The target is a RidA family protein from Comamonadaceae.

Target sequence: MFVSGATAGTAAPYDTAQQTRIVFDKILARLAEHGATRDDIRKLTVFLTDIREYALFSEVRNQLFADSPAPPASSAVEARLGSASVRVEIEAIAVRLGG

Starting minibinder: SIDEEIAARALELEKRLLRAIMRGEEVDEAALEEFLRLEVEYYRRMIEKGRKDKAFKAYLNVVGVAESFRARGQSELADRLLRSLSRKLERIRQ

Modelled complex:
């Protein structure tokens, strides 16, 4: 299951940590529609307007997965995003393994 | 170690490919081929060591790049990458 790039939207706060929280909420809502949870996420691909803000993203990610037995792998890269106000975009691969 | 070197080089290529597609730049086919080669080699080495968890992560790295390409209008490239991945992994499982 692939969740294509999610952003907080162009009206979102100019705050990478807050945008990350909004984006994860969107991803989790999409997973829930298919009966999946954060524990099914295996890979995150993260695009940051400014890679120097990685810690703002990673702190939110770490809080979300703090008690997860198998947190996802993450790849983060700097990229221009669709609007000047958008600080982060996240894509997710969720896998529900049999057994 | 050799495994760490393979993973580090593959990660560098992953980031390069992702930056290119996000910038709307032409994908460097040689870099894509090398990325696939390294992730498949890492997969093979991890299978041989009984580390199915790490092998799966290498598989997901390639799938992630392919799906990022698809999301940005490069569906044929994504399909080619995934078909190549599938063929290479089948040979490892034989």
């Amino acid at each position: 299951m692939f969740v294509s790039g999610a952003t907080a939207g162009t009206a979102a706060p100019y705050d990478t940590a807050q945008q990350t929280r909004i984006v994860f909420d969107k991803i989790l809502a999409r997973l829930a529609e298919h009966g999946a949870t954060r524990d099914d996420i295996r890979k995150l691909t993260v695009f940051l307007t400014d890679i120097r803000e990685y810690a703002l993203f990673s702190e939110v990610r770490n809080q979300l997965f703090a008690d997860s037995p198998a947190p996802p792998a993450s790849s983060a890269v700097e990229a221009r995003l669709g609007s000047a106000s958008v600080r982060v975009e996240i894509e997710a691969i969720a896998v529900r393994l049999g057994g | 170690s050799i495994d760490e070197e393979i993973a580090a080089r593959a990660l560098e290529l992953e980031k390069r490919l992702l930056r290119a597609i996000m910038r709307g730049e032409e994908v460097d086919e040689a870099a894509l081929e090398e990325f696939l080669r390294l992730e498949v080699e890492y997969y093979r080495r991890m299978i041989e060591k009984g580390r199915k968890d790490k092998a799966f992560k290498a598989y997901l790295n390639v799938v992630g790049v392919a799906e990022s390409f698809r999301a940005r209008g490069q569906s044929e490239l994504a399909d080619r990458l995934l078909r190549s991945l599938s063929r290479k992994l089948e040979r490892i499982r034989q």

All structures here are computed, and every effect on binding is a judgment from how a structure predictor rates the interface, not a measurement.

## Round 1: position 68

What happens with phenylalanine in place of Ser68, on the binder's third helix?

Prediction: The variant comes out far behind the starting design, which remains the template, the best design so far. Ser68 hydrogen bonds to the target's Glu91, and a phenyl ring cannot. The variant has no reliable bound arrangement, so its contacts are unknown, but a bulky, nonpolar group plausibly suits this charged spot poorly.

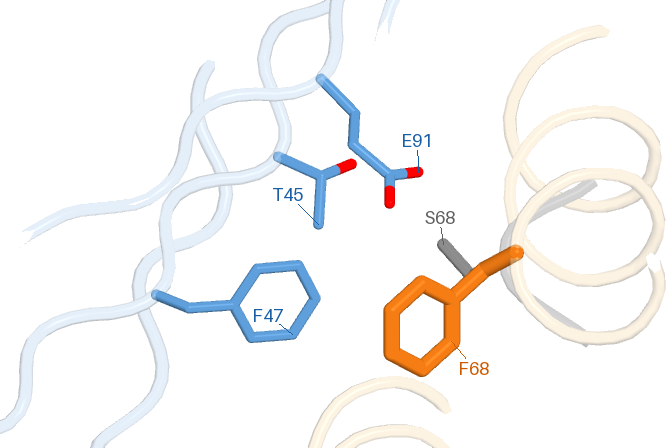
Phenylalanine in place of Ser68 with target Thr45, Phe47 and Glu91; the old side chain is gray, the new one orange and the target's residues blue. The close-ups each come from a single predicted structure, whose polar contacts are dashed; some don't hold up in repeat predictions, and the text doesn't count them.

## Round 2: position 18

On the binder's first helix, how does methionine fare in place of Leu18?

Prediction: It is expected to reduce affinity sharply. Leucine rests against the target's Thr45 and Phe47, while methionine keeps only Phe47, and the binder's Val63 also loses touch with target Ile93. Both side chains are hydrophobic, so the difference may lie in shape: leucine is branched and compact, methionine long and flexible.

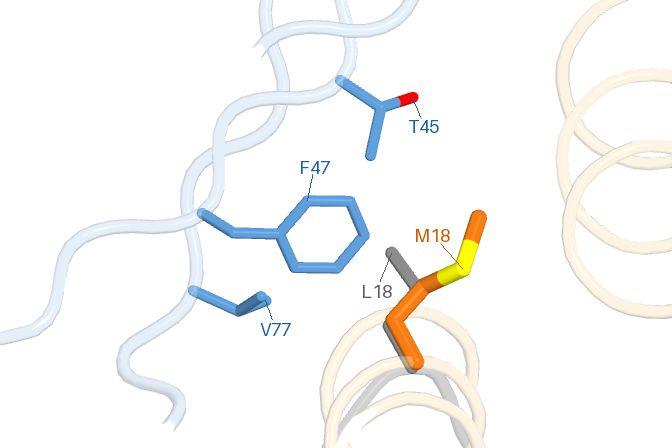
Methionine in place of Leu18, with target Thr45, Phe47 and Val77.

## Round 3: position 71

What does arginine do in place of Ala71, on the third helix?

Prediction: It scores above the template and is carried forward. Alanine only grazes the target's Glu91. Arginine lies against target Gly5 and Glu91 and forms salt bridges with Glu89 and Glu91, so the gain probably comes from a positive charge that reaches this acidic patch. Elsewhere, the binder's Tyr59 meets target Met1, and its Glu67 shifts from target Phe2 to Val3.

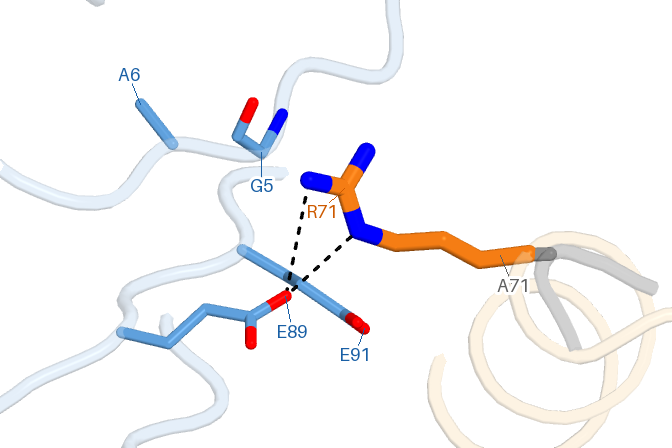
Arginine in place of Ala71, with target Gly5, Ala6, Glu89 and Glu91.

## Round 4: position 72

Next door, what is the effect of phenylalanine in place of Arg72?

Prediction: The replacement is predicted to be very harmful. In the template, Arg72 forms a salt bridge with the target's Glu89, whereas the ring merely brushes Glu89 and Glu91. The binder's Val63 also comes away from target Ile93. The acidic patch seems to need a charged or polar partner here, even with Arg71 present.

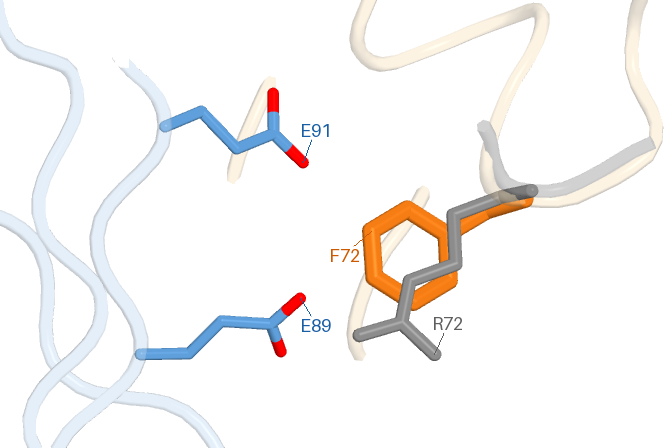
Phenylalanine in place of Arg72, with target Glu89 and Glu91.

## Round 5: position 71

How does lysine compare in place of the binder's Arg71?

Prediction: Lysine comes out behind, and arginine stays. Lysine keeps the salt bridge to the target's Glu89 and still leans on Glu91, but it loses the salt bridge to Glu91 and the contact with Gly5. Charge is apparently only part of the story, since arginine's broad guanidinium group can span neighboring partners more readily than a single amino group.

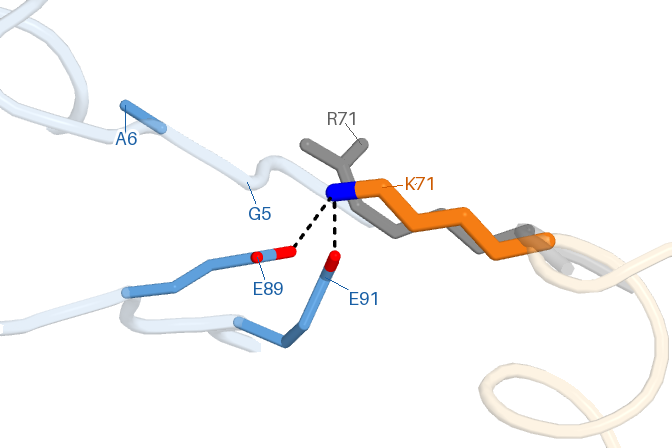
Lysine in place of Arg71, with target Gly5, Ala6, Glu89 and Glu91.

## Round 6: position 61

What follows from aspartate in place of Asn61, on the third helix?

Prediction: The two designs score about level, and the template keeps asparagine. A hydrogen bond to the target's Lys43 becomes a salt bridge to the same residue. That need not be a gain, because a charged group pays more for shedding water, which may cancel the added attraction.

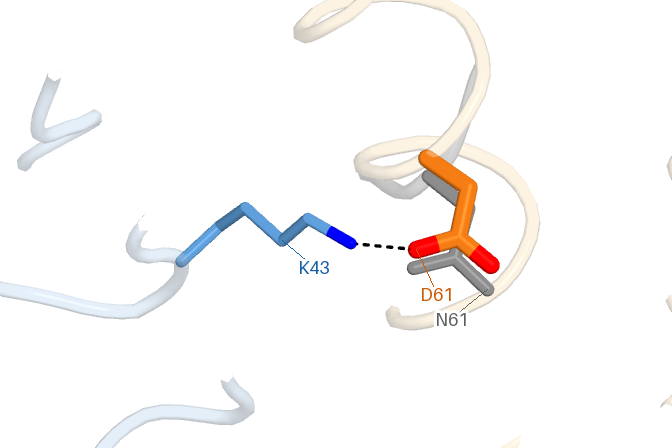
Aspartate in place of Asn61, with target Lys43.

## Round 7: position 14

Back on the first helix, what about aspartate in place of Glu14?

Prediction: This variant scores far below the template. Glutamate forms a salt bridge with the target's Lys43 and a hydrogen bond with Ser75, and aspartate hardly reaches either. The binder also loses the contacts of Leu18 with target Phe47 and of Leu60 with target Lys43. The charge is unchanged, so the shorter side chain is the likely cause.

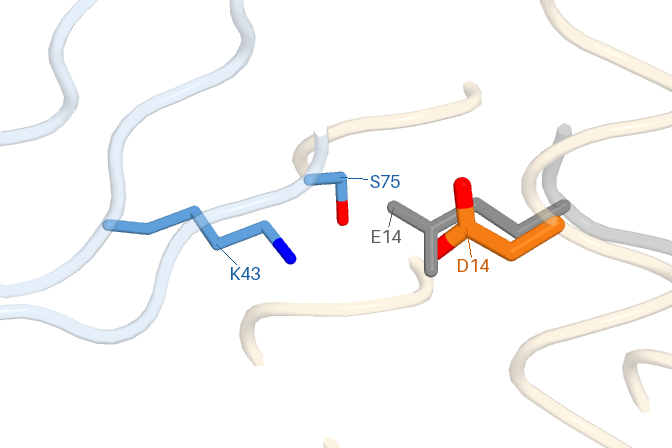
Aspartate in place of Glu14, with target Lys43 and Ser75.

## Round 8: position 14

And how does the binder do with tyrosine in place of Glu14?

Prediction: A large drop in affinity is expected. Tyrosine hydrogen bonds to the target's Thr45 and rests on Ser75, but the salt bridge to Lys43 is gone. The binder's Leu18 parts from target Thr45, and its Phe56 from target Val95. Taken with aspartate, this suggests that the position needs negative charge and reach together.

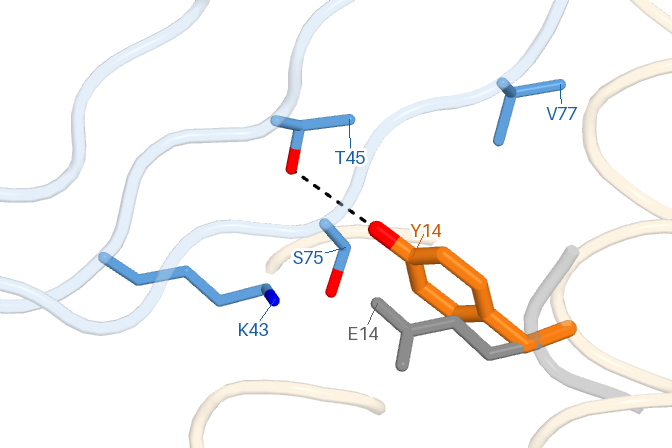
Tyrosine in place of Glu14, with target Lys43, Thr45, Ser75 and Val77.

## Round 9: position 64

What comes of alanine in place of Gly64, within the third helix?

Prediction: Alanine is expected to enhance affinity, and it joins Arg71 in the template. Glycine makes only glancing contact with the target's Ile93. The new methyl group sits against target Lys43, while the binder's Leu60 gives up its own contact with that lysine. Alanine may fill a small gap, and it may also steady the helix, which glycine tends to loosen.

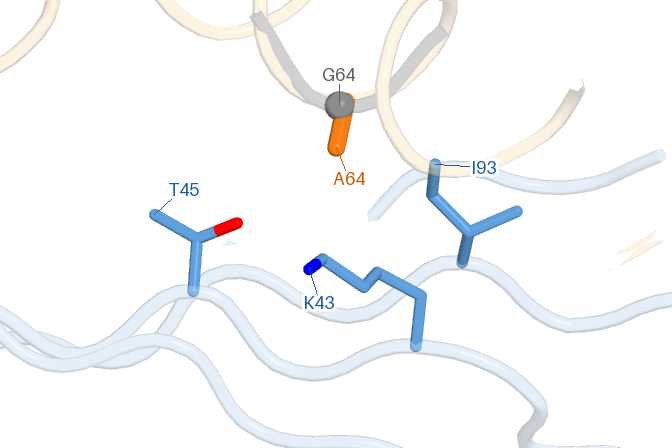
Alanine in place of Gly64, with target Lys43, Thr45 and Ile93.

## Round 10: position 56

Earlier in the same helix, what does glutamate do in place of Phe56?

Prediction: The replacement is predicted to be harmless but no help, and it is not kept. The ring's hydrophobic contact with the target's Val95 gives way to a salt bridge with Arg42, and the binder's Val63 picks up target Met1. One kind of contact may simply offset the other, or the position may matter little.

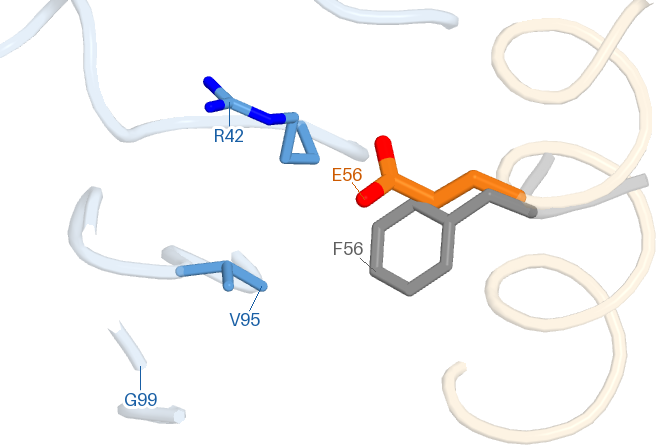
Glutamate in place of Phe56, with target Arg42, Val95 and Gly99.

## Round 11: position 15

How does threonine fare in place of Lys15, on the first helix?

Prediction: It comes out behind the template. Lysine lies against the target's Val77, which threonine scarcely touches. Although lysine is known for its charge, its long hydrocarbon stem can cover a nonpolar neighbor. Threonine is probably too short for that, and its branching close to the backbone is less suited to a helix.

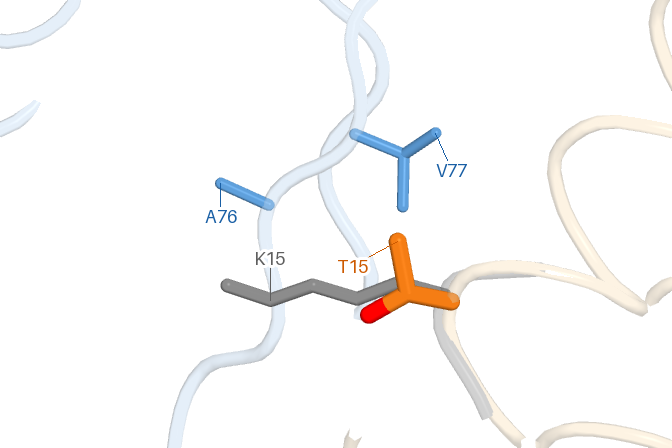
Threonine in place of Lys15, with target Ala76 and Val77.

## Round 12: position 18

With Arg71 and Ala64 now in the binder, what does methionine do in place of Leu18?

Prediction: Once again it scores far below the template. This time leucine and methionine both touch the target's Thr45, Phe47 and Val77, so the contacts do not explain the result. Its recurrence on different templates points to a preference for leucine's shape or lower flexibility, and suggests that the contacts lost earlier are not the whole cause.

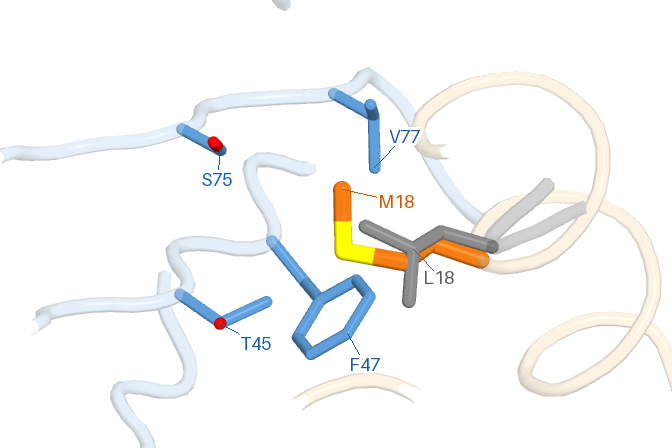
Methionine in place of Leu18, with target Thr45, Phe47, Ser75 and Val77.

## Round 13: position 74

In a loop of the binder, what is the effect of arginine in place of Gln74?

Prediction: Affinity is expected to stay much the same, and glutamine remains. Neither side chain makes lasting contact with the target. An added positive charge seems useful only where it can reach a partner, as it does at position 71.

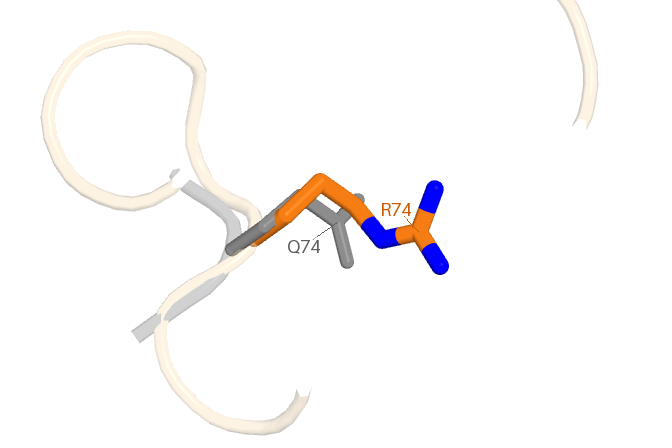
Arginine in place of Gln74, with no target residue near enough to be drawn.

## Round 14: position 60

What happens with methionine in place of Leu60, on the third helix?

Prediction: The variant roughly ties with the template, which is unchanged. Leucine rests on the target's Arg42, and methionine extends this to Lys43 and Ile93, while the binder's Val63 gains target Met1. Touching more residues does not in itself improve a design. The long, flexible side chains of target Arg42 and Lys43 may accommodate either shape.

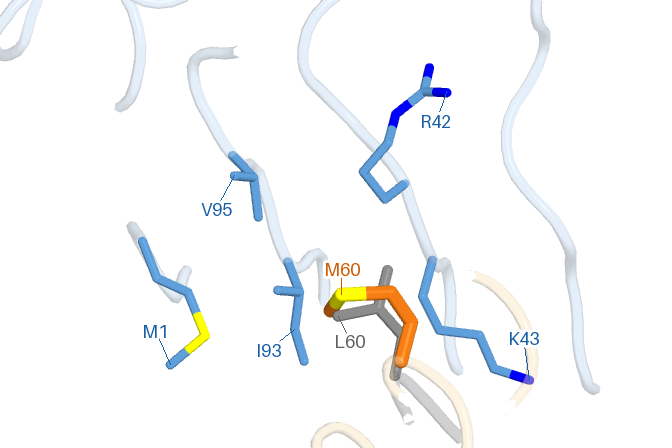
Methionine in place of Leu60, with target Met1, Arg42, Lys43, Ile93 and Val95.

## Round 15: position 56

How does the binder respond to methionine in place of Phe56?

Prediction: It comes out about even, and phenylalanine stays. The contact with the target's Val95 disappears, and methionine finds no regular partner of its own. Since nothing makes up for the loss, the Val95 contact probably contributes little.

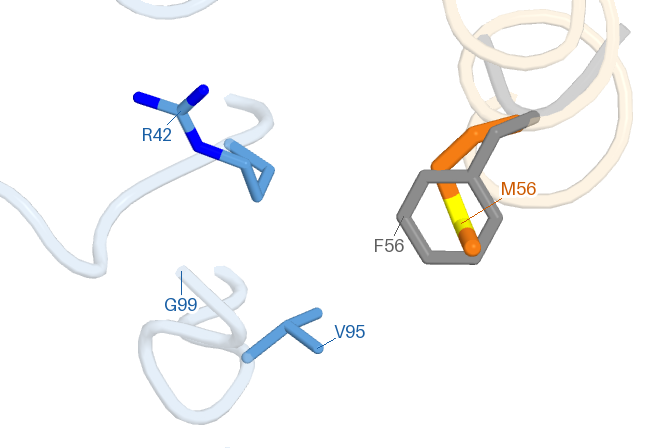
Methionine in place of Phe56, with target Arg42, Val95 and Gly99.

## Round 16: position 56

What about tyrosine in place of the binder's Phe56?

Prediction: This replacement is predicted to be neutral and is not adopted. Tyrosine keeps the ring against the target's Val95, and farther away the binder's Arg72 gains a salt bridge with target Glu91, to no evident benefit. With acidic, flexible and aromatic side chains all scoring alike, position 56 appears permissive.

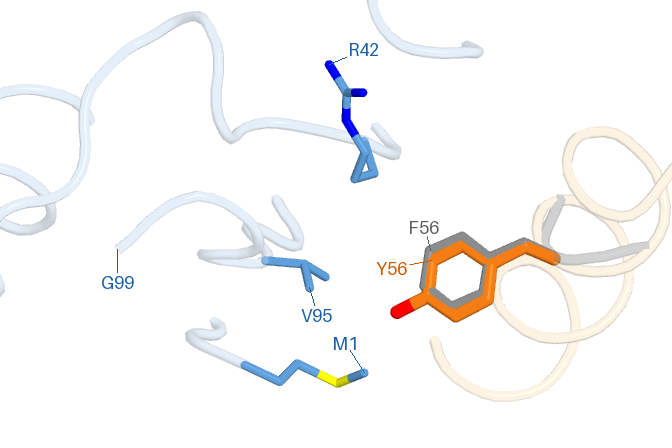
Tyrosine in place of Phe56, with target Met1, Arg42, Val95 and Gly99.

## Round 17: position 22

On the first helix, what does glutamate do in place of Met22?

Prediction: It falls far behind the template. Methionine nestles against the target's Phe47 and Ala79. Glutamate keeps those neighbors and adds Leu81, but it puts a negative charge among nonpolar side chains and close to target Glu89. Poor hydration and charge repulsion probably outweigh the salt bridge gained between the binder's Arg72 and target Glu91.

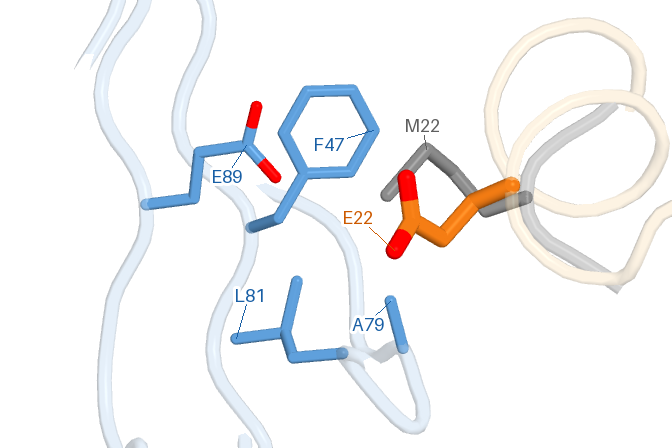
Glutamate in place of Met22, with target Phe47, Ala79, Leu81 and Glu89.

## What the predictions favor

The best design carries arginine in place of Ala71 and alanine in place of Gly64. It comes out far ahead of the starting design in the prediction, with a confidently modelled interface.

Final sequence: SIDEEIAARALELEKRLLRAIMRGEEVDEAALEEFLRLEVEYYRRMIEKGRKDKAFKAYLNVVAVAESFRRRGQSELADRLLRSLSRKLERIRQ

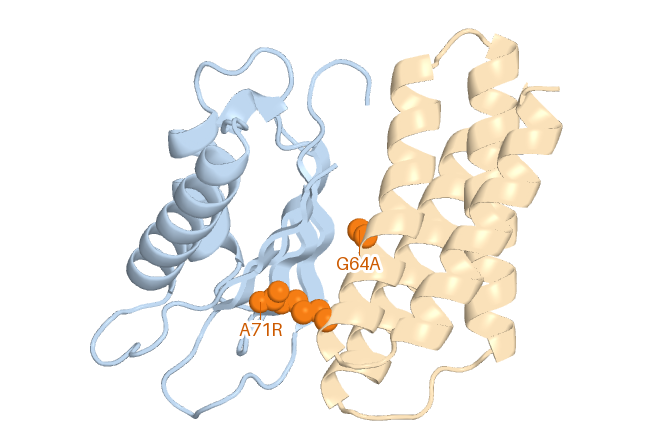
The final complex, with the target in pale blue, the binder in pale orange and the side chains that differ from the start as orange spheres.

At the target's acidic Glu89 and Glu91, the predictions favor arginine at binder position 71, where it also hydrogen bonds to the backbone of target Gly5. They favor keeping the binder's Ser68 and Arg72 too, although Arg72's salt bridges vary between models. At the target's Lys43, they favor the reach and charge of glutamate at binder position 14 and a small alanine at 64. The target surface formed by Thr45, Phe47, Val77 and Ala79 appears to want nonpolar cover, supplied by the binder's Leu18, Met22 and the stem of Lys15.

Binder positions 56, 60, 61 and 74 tolerate the replacements tried, without predicted gain. The changes to avoid are phenylalanine facing the acidic patch, a negative charge at 22, shorter side chains at 14 and 15, tyrosine at 14, and the seemingly mild exchanges to methionine at 18 and lysine at 71.